# Mutating a minibinder against a DUF177 domain-containing protein

The target was a DUF177 domain-containing protein from Alphaproteobacteria, and the binder was a 74-residue minibinder. Every structure and change in binding described here was predicted, not measured.

Target sequence: MKNRTPNVEFSRPLQVDRVPKLGSTEKLSADPEELKALARRFRIPTLHALSAEIRATPWRGGGMKLEGHITADLEQVSVISLEAFRETISVPLARYFLPHGAVVDNEQEDDADPIDNGWIDLGEVVAETLALDLDPYPRQPGEAFPGHVEDDGPADKAPSPFAVLAEKKGG

Starting design: MPRFFRRRSRRRIRRILDKLVDKLAELEEFAREFLRGNGDPEIRKKARNAYEESKRRLLDWFADLLRRAFRRRR

Backbone model:
Amino acid sequence: MKNRTPNVEFSRPLQVDRVPKLGSTEKLSADPEELKALARRFRIPTLHALSAEIRATPWRGGGMKLEGHITADLEQVSVISLEAFRETISVPLARYFLPHGAVVDNEQEDDADPIDNGWIDLGEVVAETLALDLDPYPRQPGEAFPGHVEDDGPADKAPSPFAVLAEKKGG
Amino acid sequence: MPRFFRRRSRRRIRRILDKLVDKLAELEEFAREFLRGNGDPEIRKKARNAYEESKRRLLDWFADLLRRAFRRRR
């Protein structure tokens, strides 16, 4: 087993023993090389920016509680139009960590992740959280295939890309 | 597989797998709507290609997450 750094695109190690009793606020931002590697990992056209703000608080005998949010500015390919579109997403983060071998005696501890020899890689936690939140069938707001919404008339009323780009109010 | 042997590792893996199941169900429902109800052959072809690509992306995403989860236990 090698150390965990060579196999991750976005690594921000946090040494649990260095977190103050009152906690610490960790701010993360990916650099251009990390953004390219993460875009490849997520199989998206572009990741323009990735940042996170995380409060790390000691929790139960040697454990750690992470709370915060992730902000990502990225491009995805619409499954409706097959065109790239850009969006900014914000993902909440709440994770619990315990040392190896800790006794699990409640539901929060039952859902905890292991601490790897006193370390938590905040970058990998962020990347995993974002990956789980990404939409495998991205589409812009209001997009629909014509047969679902506008297929009640003649065949010449097939796709209307303009209708899926913007929703107009009656005002 | 007995969960008490690798309980913490299995919690992360279970969380990933539960999310995958949910995402696959959503993708199948989405595809069923487009592949069955669309009358325009050109749009239907595009929808089928997008569905297959989205499915491939989803599976690749979760395979990578699982691989990383197994590696980090060491």

The design laid two helices across the target. On helix 1, R11, R12 and R15 formed salt bridges with target D110 or D113, while K23, L27 and F30 followed the target loop around P136 and Y137. On helix 2, W61, F62 and L65 covered the area around target L132, and D60 and D64 paired with target R43 and R41, respectively.

Each variant was compared with the parent sequence, meaning the best design at that point. Residues belong to the binder unless assigned to the target.

## 1. R57->Y

With R57->Y in place, the parent sequence was predicted to remain the better binder. R57, on helix 2, had hydrogen-bonded to the backbone of target R43. A rigid tyrosine may have been unable to reproduce arginine's flexible polar reach, but the variant could not be placed reliably enough to tell.

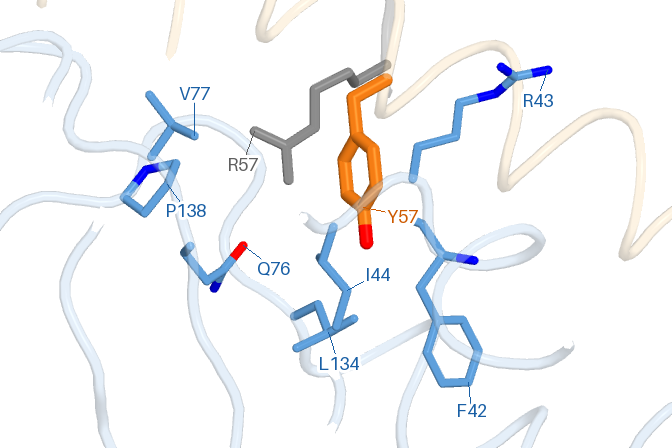
R57->Y overlaid on the earlier pose, with the old side chain gray, the new one orange, and target R43, Q76, V77 and P138 among the residues in blue. These views use one predicted model apiece and draw its polar contacts as dashes; a bond that most other predictions lack is treated as absent in the text.

## 2. S54->D

I'd call S54->D a loser for predicted binding. The serine, on helix 2, had hydrogen-bonded to the backbone of target P136. Aspartate normally cannot donate such a bond and might have put a negative charge beside a carbonyl oxygen, although no dependable pose emerged to confirm this.

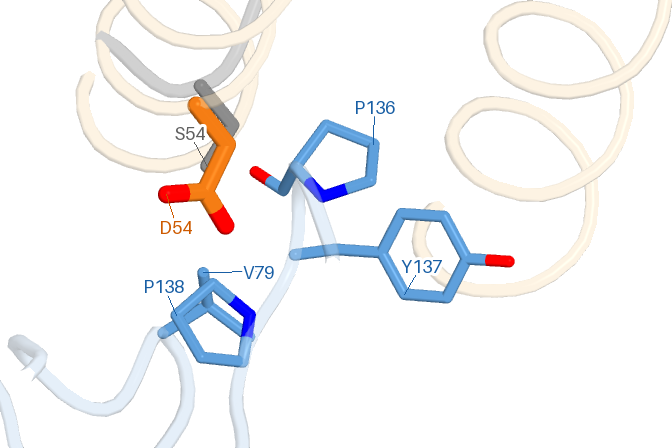
S54->D overlaid on the earlier pose, beside target V79, P136, Y137 and P138.

## 3. E26->W/L27->N

Taken as a pair, E26->W/L27->N appeared to disfavor modelled binding. On helix 1, E26 had lacked a steady partner, while L27 had rested against target Y137. Losing that hydrophobic contact was a plausible cost, but the variant's placement was uncertain and the bulky tryptophan could also have been responsible.

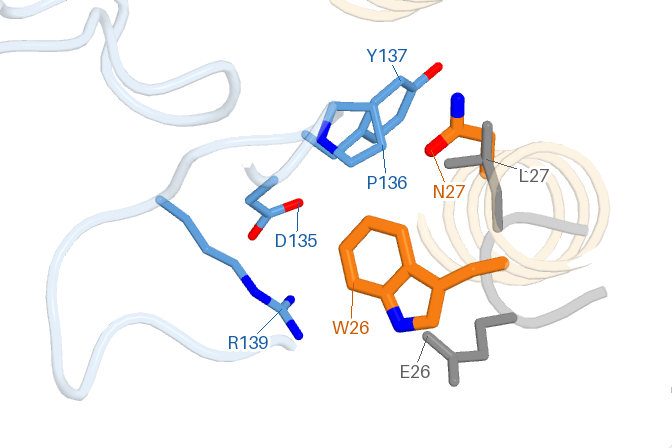
E26->W/L27->N near target D135, P136, Y137 and R139.

## 4. F34->M

With F34->M, the variant was predicted to roughly match the parent sequence, which was retained. Methionine kept this helix 1 position against target F145, as a hydrophobic replacement might. The binder shifted and lost contacts from L27 to target Y137, F62 to target L132 and D64 to target R41, at no evident cost.

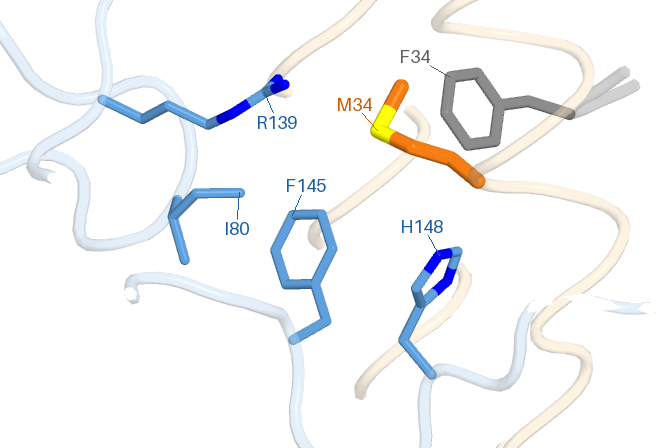
F34->M with target I80, R139, F145 and H148.

## 5. R8->F

I'd call R8->F a predicted winner, and it entered the parent sequence. In the loop before helix 1, arginine had leaned on target P114; phenylalanine instead lay against target E128, perhaps using the glutamate's nonpolar stem.

As the binder moved, S9 gained a backbone hydrogen bond to target D113, R12 settled against target R95, and I16 reached target L132. This new seating apparently outweighed the lost links from R15 to target D113, A50 to target V79 and S54 to target P136.

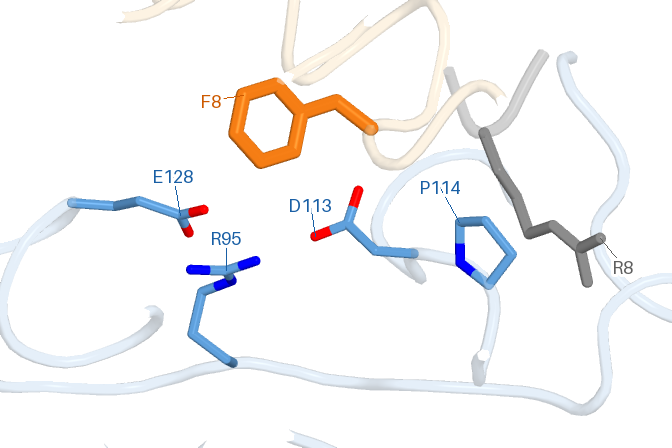
R8->F with the old binder overlaid on the new pose, near target R95, D113, P114 and E128.

## 6. R48->E

Taken on its own, R48->E appeared neutral for computed binding and was not kept. Neither side chain at this helix 2 position held a lasting target contact, which probably explained why reversing the charge mattered so little. A shift brought W61 against target P136 without a clear benefit.

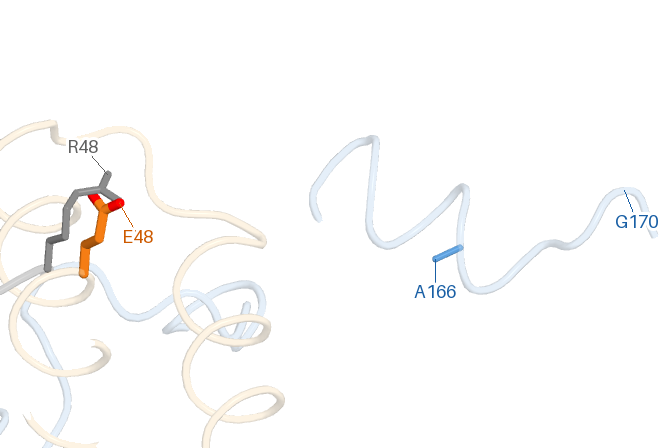
R48->E with target A166 and G170.

## 7. R74->V

R74->V was expected to leave the variant about level with the parent sequence, and was set aside. The binder's last residue had no stable partner in either form. Elsewhere, R15 paired with target D111, R71 paired with target D116, and target P136 gained W61 as a contact while losing K23.

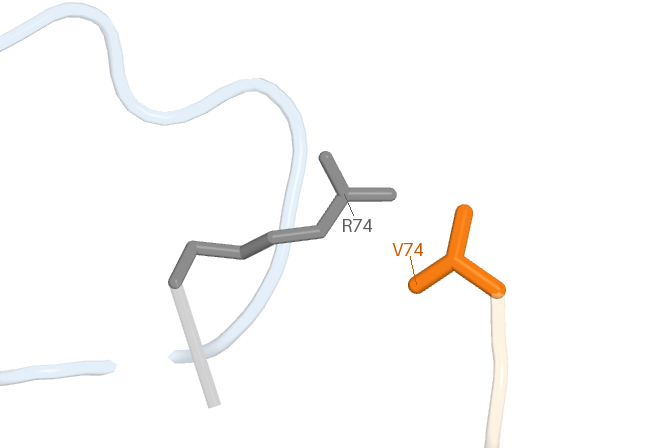
R74->V with the old binder overlaid on the new pose and no target residue near enough to draw.

## 8. R11->K

I'd call R11->K neutral for predicted binding, so arginine stayed. In the parent sequence, R11 on helix 1 formed a salt bridge with target D111; lysine touched the same residue without the bridge. The retained positive charge, or new contacts from R57 to target V77 and V79, may have cushioned that loss.

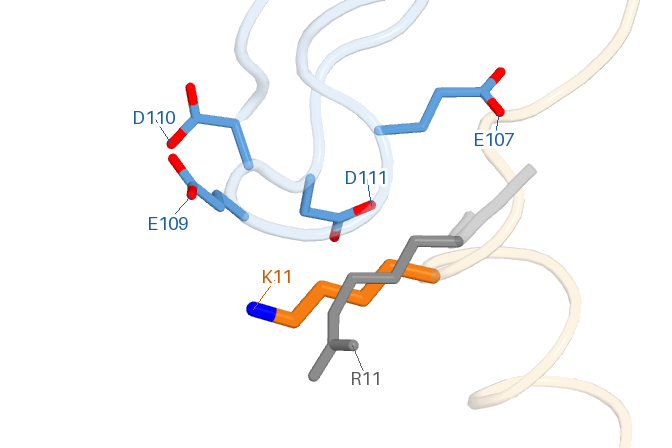
R11->K beside target E107, E109, D110 and D111.

## 9. R57->L

By itself, R57->L appeared to strongly disfavor modelled binding, and it yielded no trustworthy pose. By now R57 only grazed target R43, Q76, D135, P136 and P138, so its contacts did not explain the size of the loss. Together with the tyrosine result, this suggested a need for arginine's length or charge.

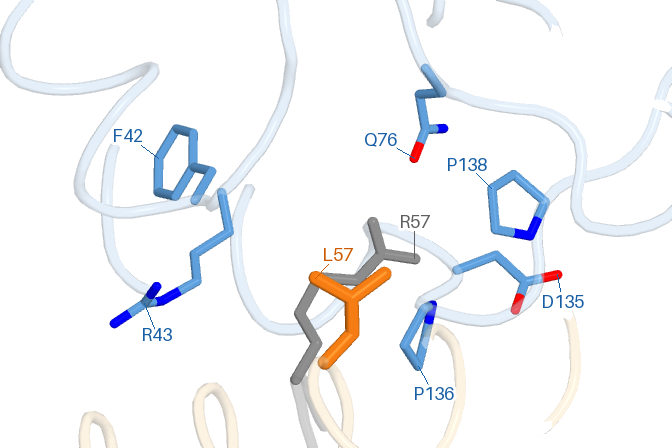
R57->L among target F42, R43, Q76, D135, P136 and P138.

## 10. F5->D

Set against F5->D, the parent sequence was computed to be the better binder. F5, on the first strand, had lain against target P114 and D116, whereas aspartate hydrogen-bonded to target H100 in a shifted pose. That bond probably did not repay the loss of an aromatic surface and the added negative charge near an acidic loop.

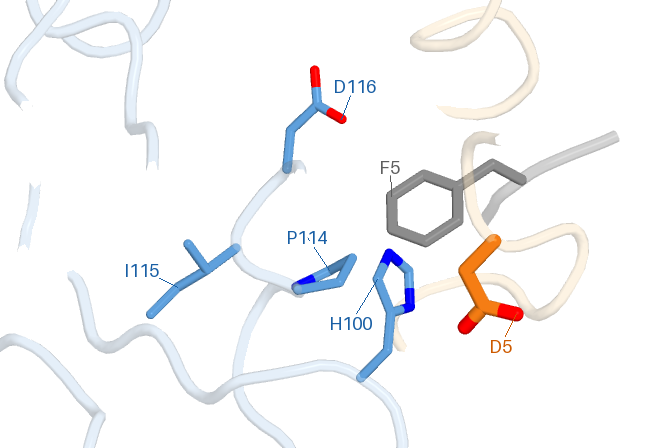
F5->D with target H100, P114, I115 and D116.

## 11. R7->Q

I'd rate R7->Q a draw for predicted binding, and it was not carried forward. This loop position gave up a salt bridge with target E128, and glutamine merely brushed target P114. New contacts from W61 to target P136 and L65 to target A131 may have compensated.

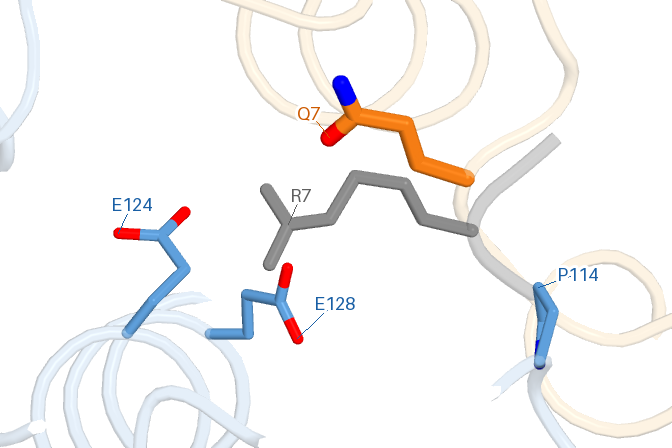
R7->Q near target P114, E124 and E128.

## 12. R12->Y

Taken on its own, R12->Y appeared to favor computed binding, and it joined F8 in the parent sequence. On helix 1, arginine had bridged to target D113 but also sat close to the like charge of target R95. Tyrosine lay against target E128 and L132, plausibly removing repulsion while covering nonpolar surface. With the shift, R57 also met target V77 and V79, and W61 met target P136.

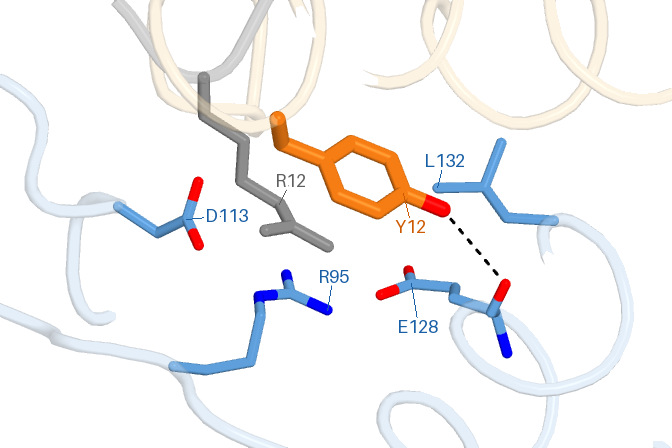
R12->Y with target R95, D113, E128 and L132.

## 13. F34->H

With F34->H, the variant was predicted to outperform the parent sequence, and it took its place. F34 no longer had a steady target contact by this stage, and histidine made none either. The pose moved, but the contacts offered no explanation for the gain.

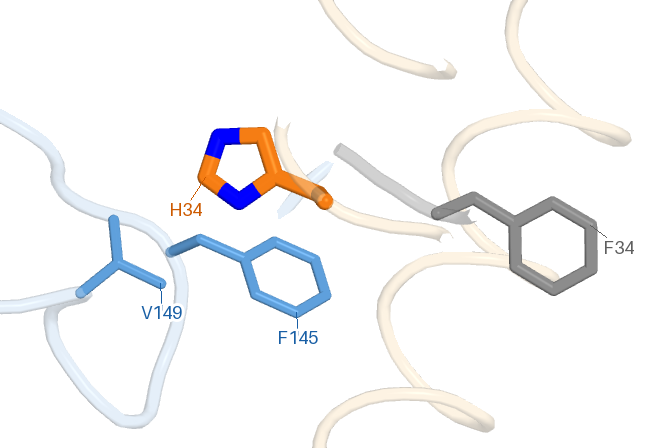
F34->H with the old binder overlaid on the new pose, near target F145 and V149.

## 14. K23->T/R44->L

I'd call K23->T/R44->L a heavy loser for predicted binding. K23, on helix 1, had formed a salt bridge with target D135, stretched along target P136 and Y137, and shared a backbone hydrogen bond with the latter. The short threonine kept only the contact with target P136. Position 44, on helix 2, had no steady partner before or after.

E26 also lost its hydrogen bond to target Y137, and R57 left target V79 and P136, although K19 and F30 gained contacts along the target's P136 and Y137. Losing the lysine seemed the likelier cause, but neither mutation was tested alone.

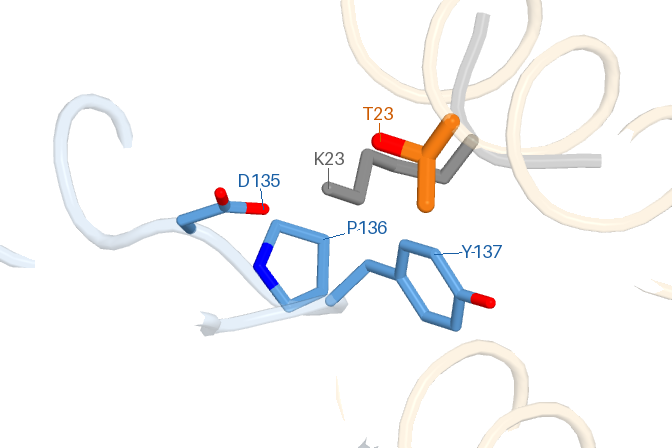
K23->T beside target D135, P136 and Y137.

## 15. W61->R/A69->K

Taken together, W61->R/A69->K appeared to sharply disfavor modelled binding. W61, on helix 2, had nestled against target L132 and P136 and hydrogen-bonded to the backbone of target A131. Arginine instead touched target A131 and L134, bonding to the latter's backbone. Farther along the helix, where alanine had made no steady contact, K69 paired with target E128 but approached the positive target R95.

The shift pulled F8 off target E128 and S9 off target D111 and A112, while R11 and R15 found new contacts. Lost aromatic packing and added repulsion could both have contributed; their effects were not separated.

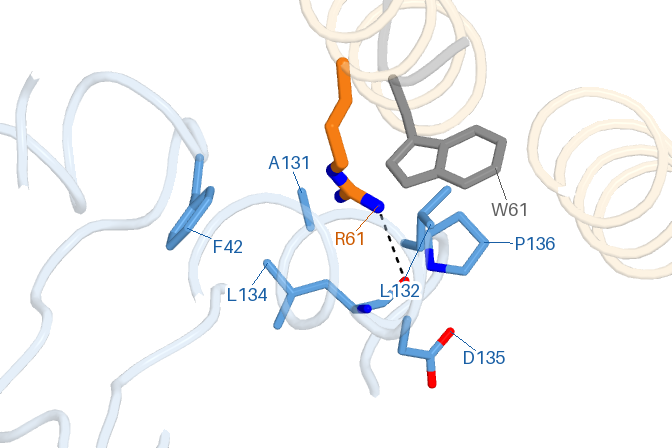
W61->R among target F42, A131, L132, L134, D135 and P136.

## 16. Y12->F/K45->E

With Y12->F/K45->E, the variant was expected to outperform the parent sequence, and both mutations were kept. Phenylalanine preserved the contacts with target E128 and L132 and added target R95, suggesting that the hydroxyl was dispensable. Position 45, on helix 2, made no lasting contact in either form, but its charge reversal could not be excluded as a contributor.

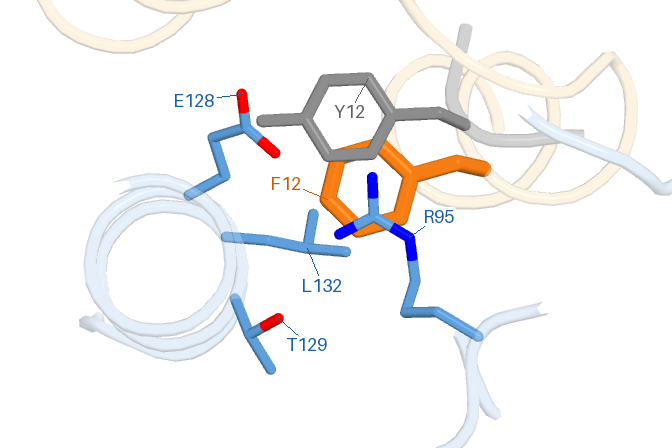
Y12->F with target R95, E128, T129 and L132.

## The final design and what the predictions favored

The best design carried R8->F/R12->F/F34->H/K45->E. It was predicted to bind far better than the starting design, with a confidently modelled interface.

Final sequence: MPRFFRRFSRRFIRRILDKLVDKLAELEEFAREHLRGNGDPEIREKARNAYEESKRRLLDWFADLLRRAFRRRR

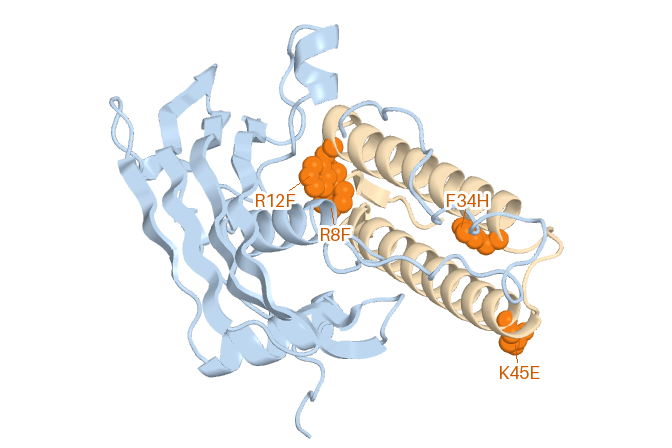
The final complex, with the target pale blue, the binder pale orange and the side chains that differ from the start as orange spheres.

The predictions favored aromatic side chains at binder positions 8 and 12, against the target helix bearing E128 and L132, with I16 and W61 adding hydrophobic cover. Along the target loop from D135 to Y137, they favored keeping the long, positive K23 and R57, the small S54 and the nonpolar L27, though the evidence for K23, L27 and W61 came from paired mutations. F5 was preferred to aspartate, while H34 helped for no visible reason.

Salt bridges surrounded this core, including R10 and R11 to target D110 and D111, and D60 and D64 to target R43, but those at positions 7 and 11 were expendable individually. The predictions favored avoiding aspartate at 5 or 54, leucine or tyrosine at 57 and, more tentatively, positive charge beside target R95.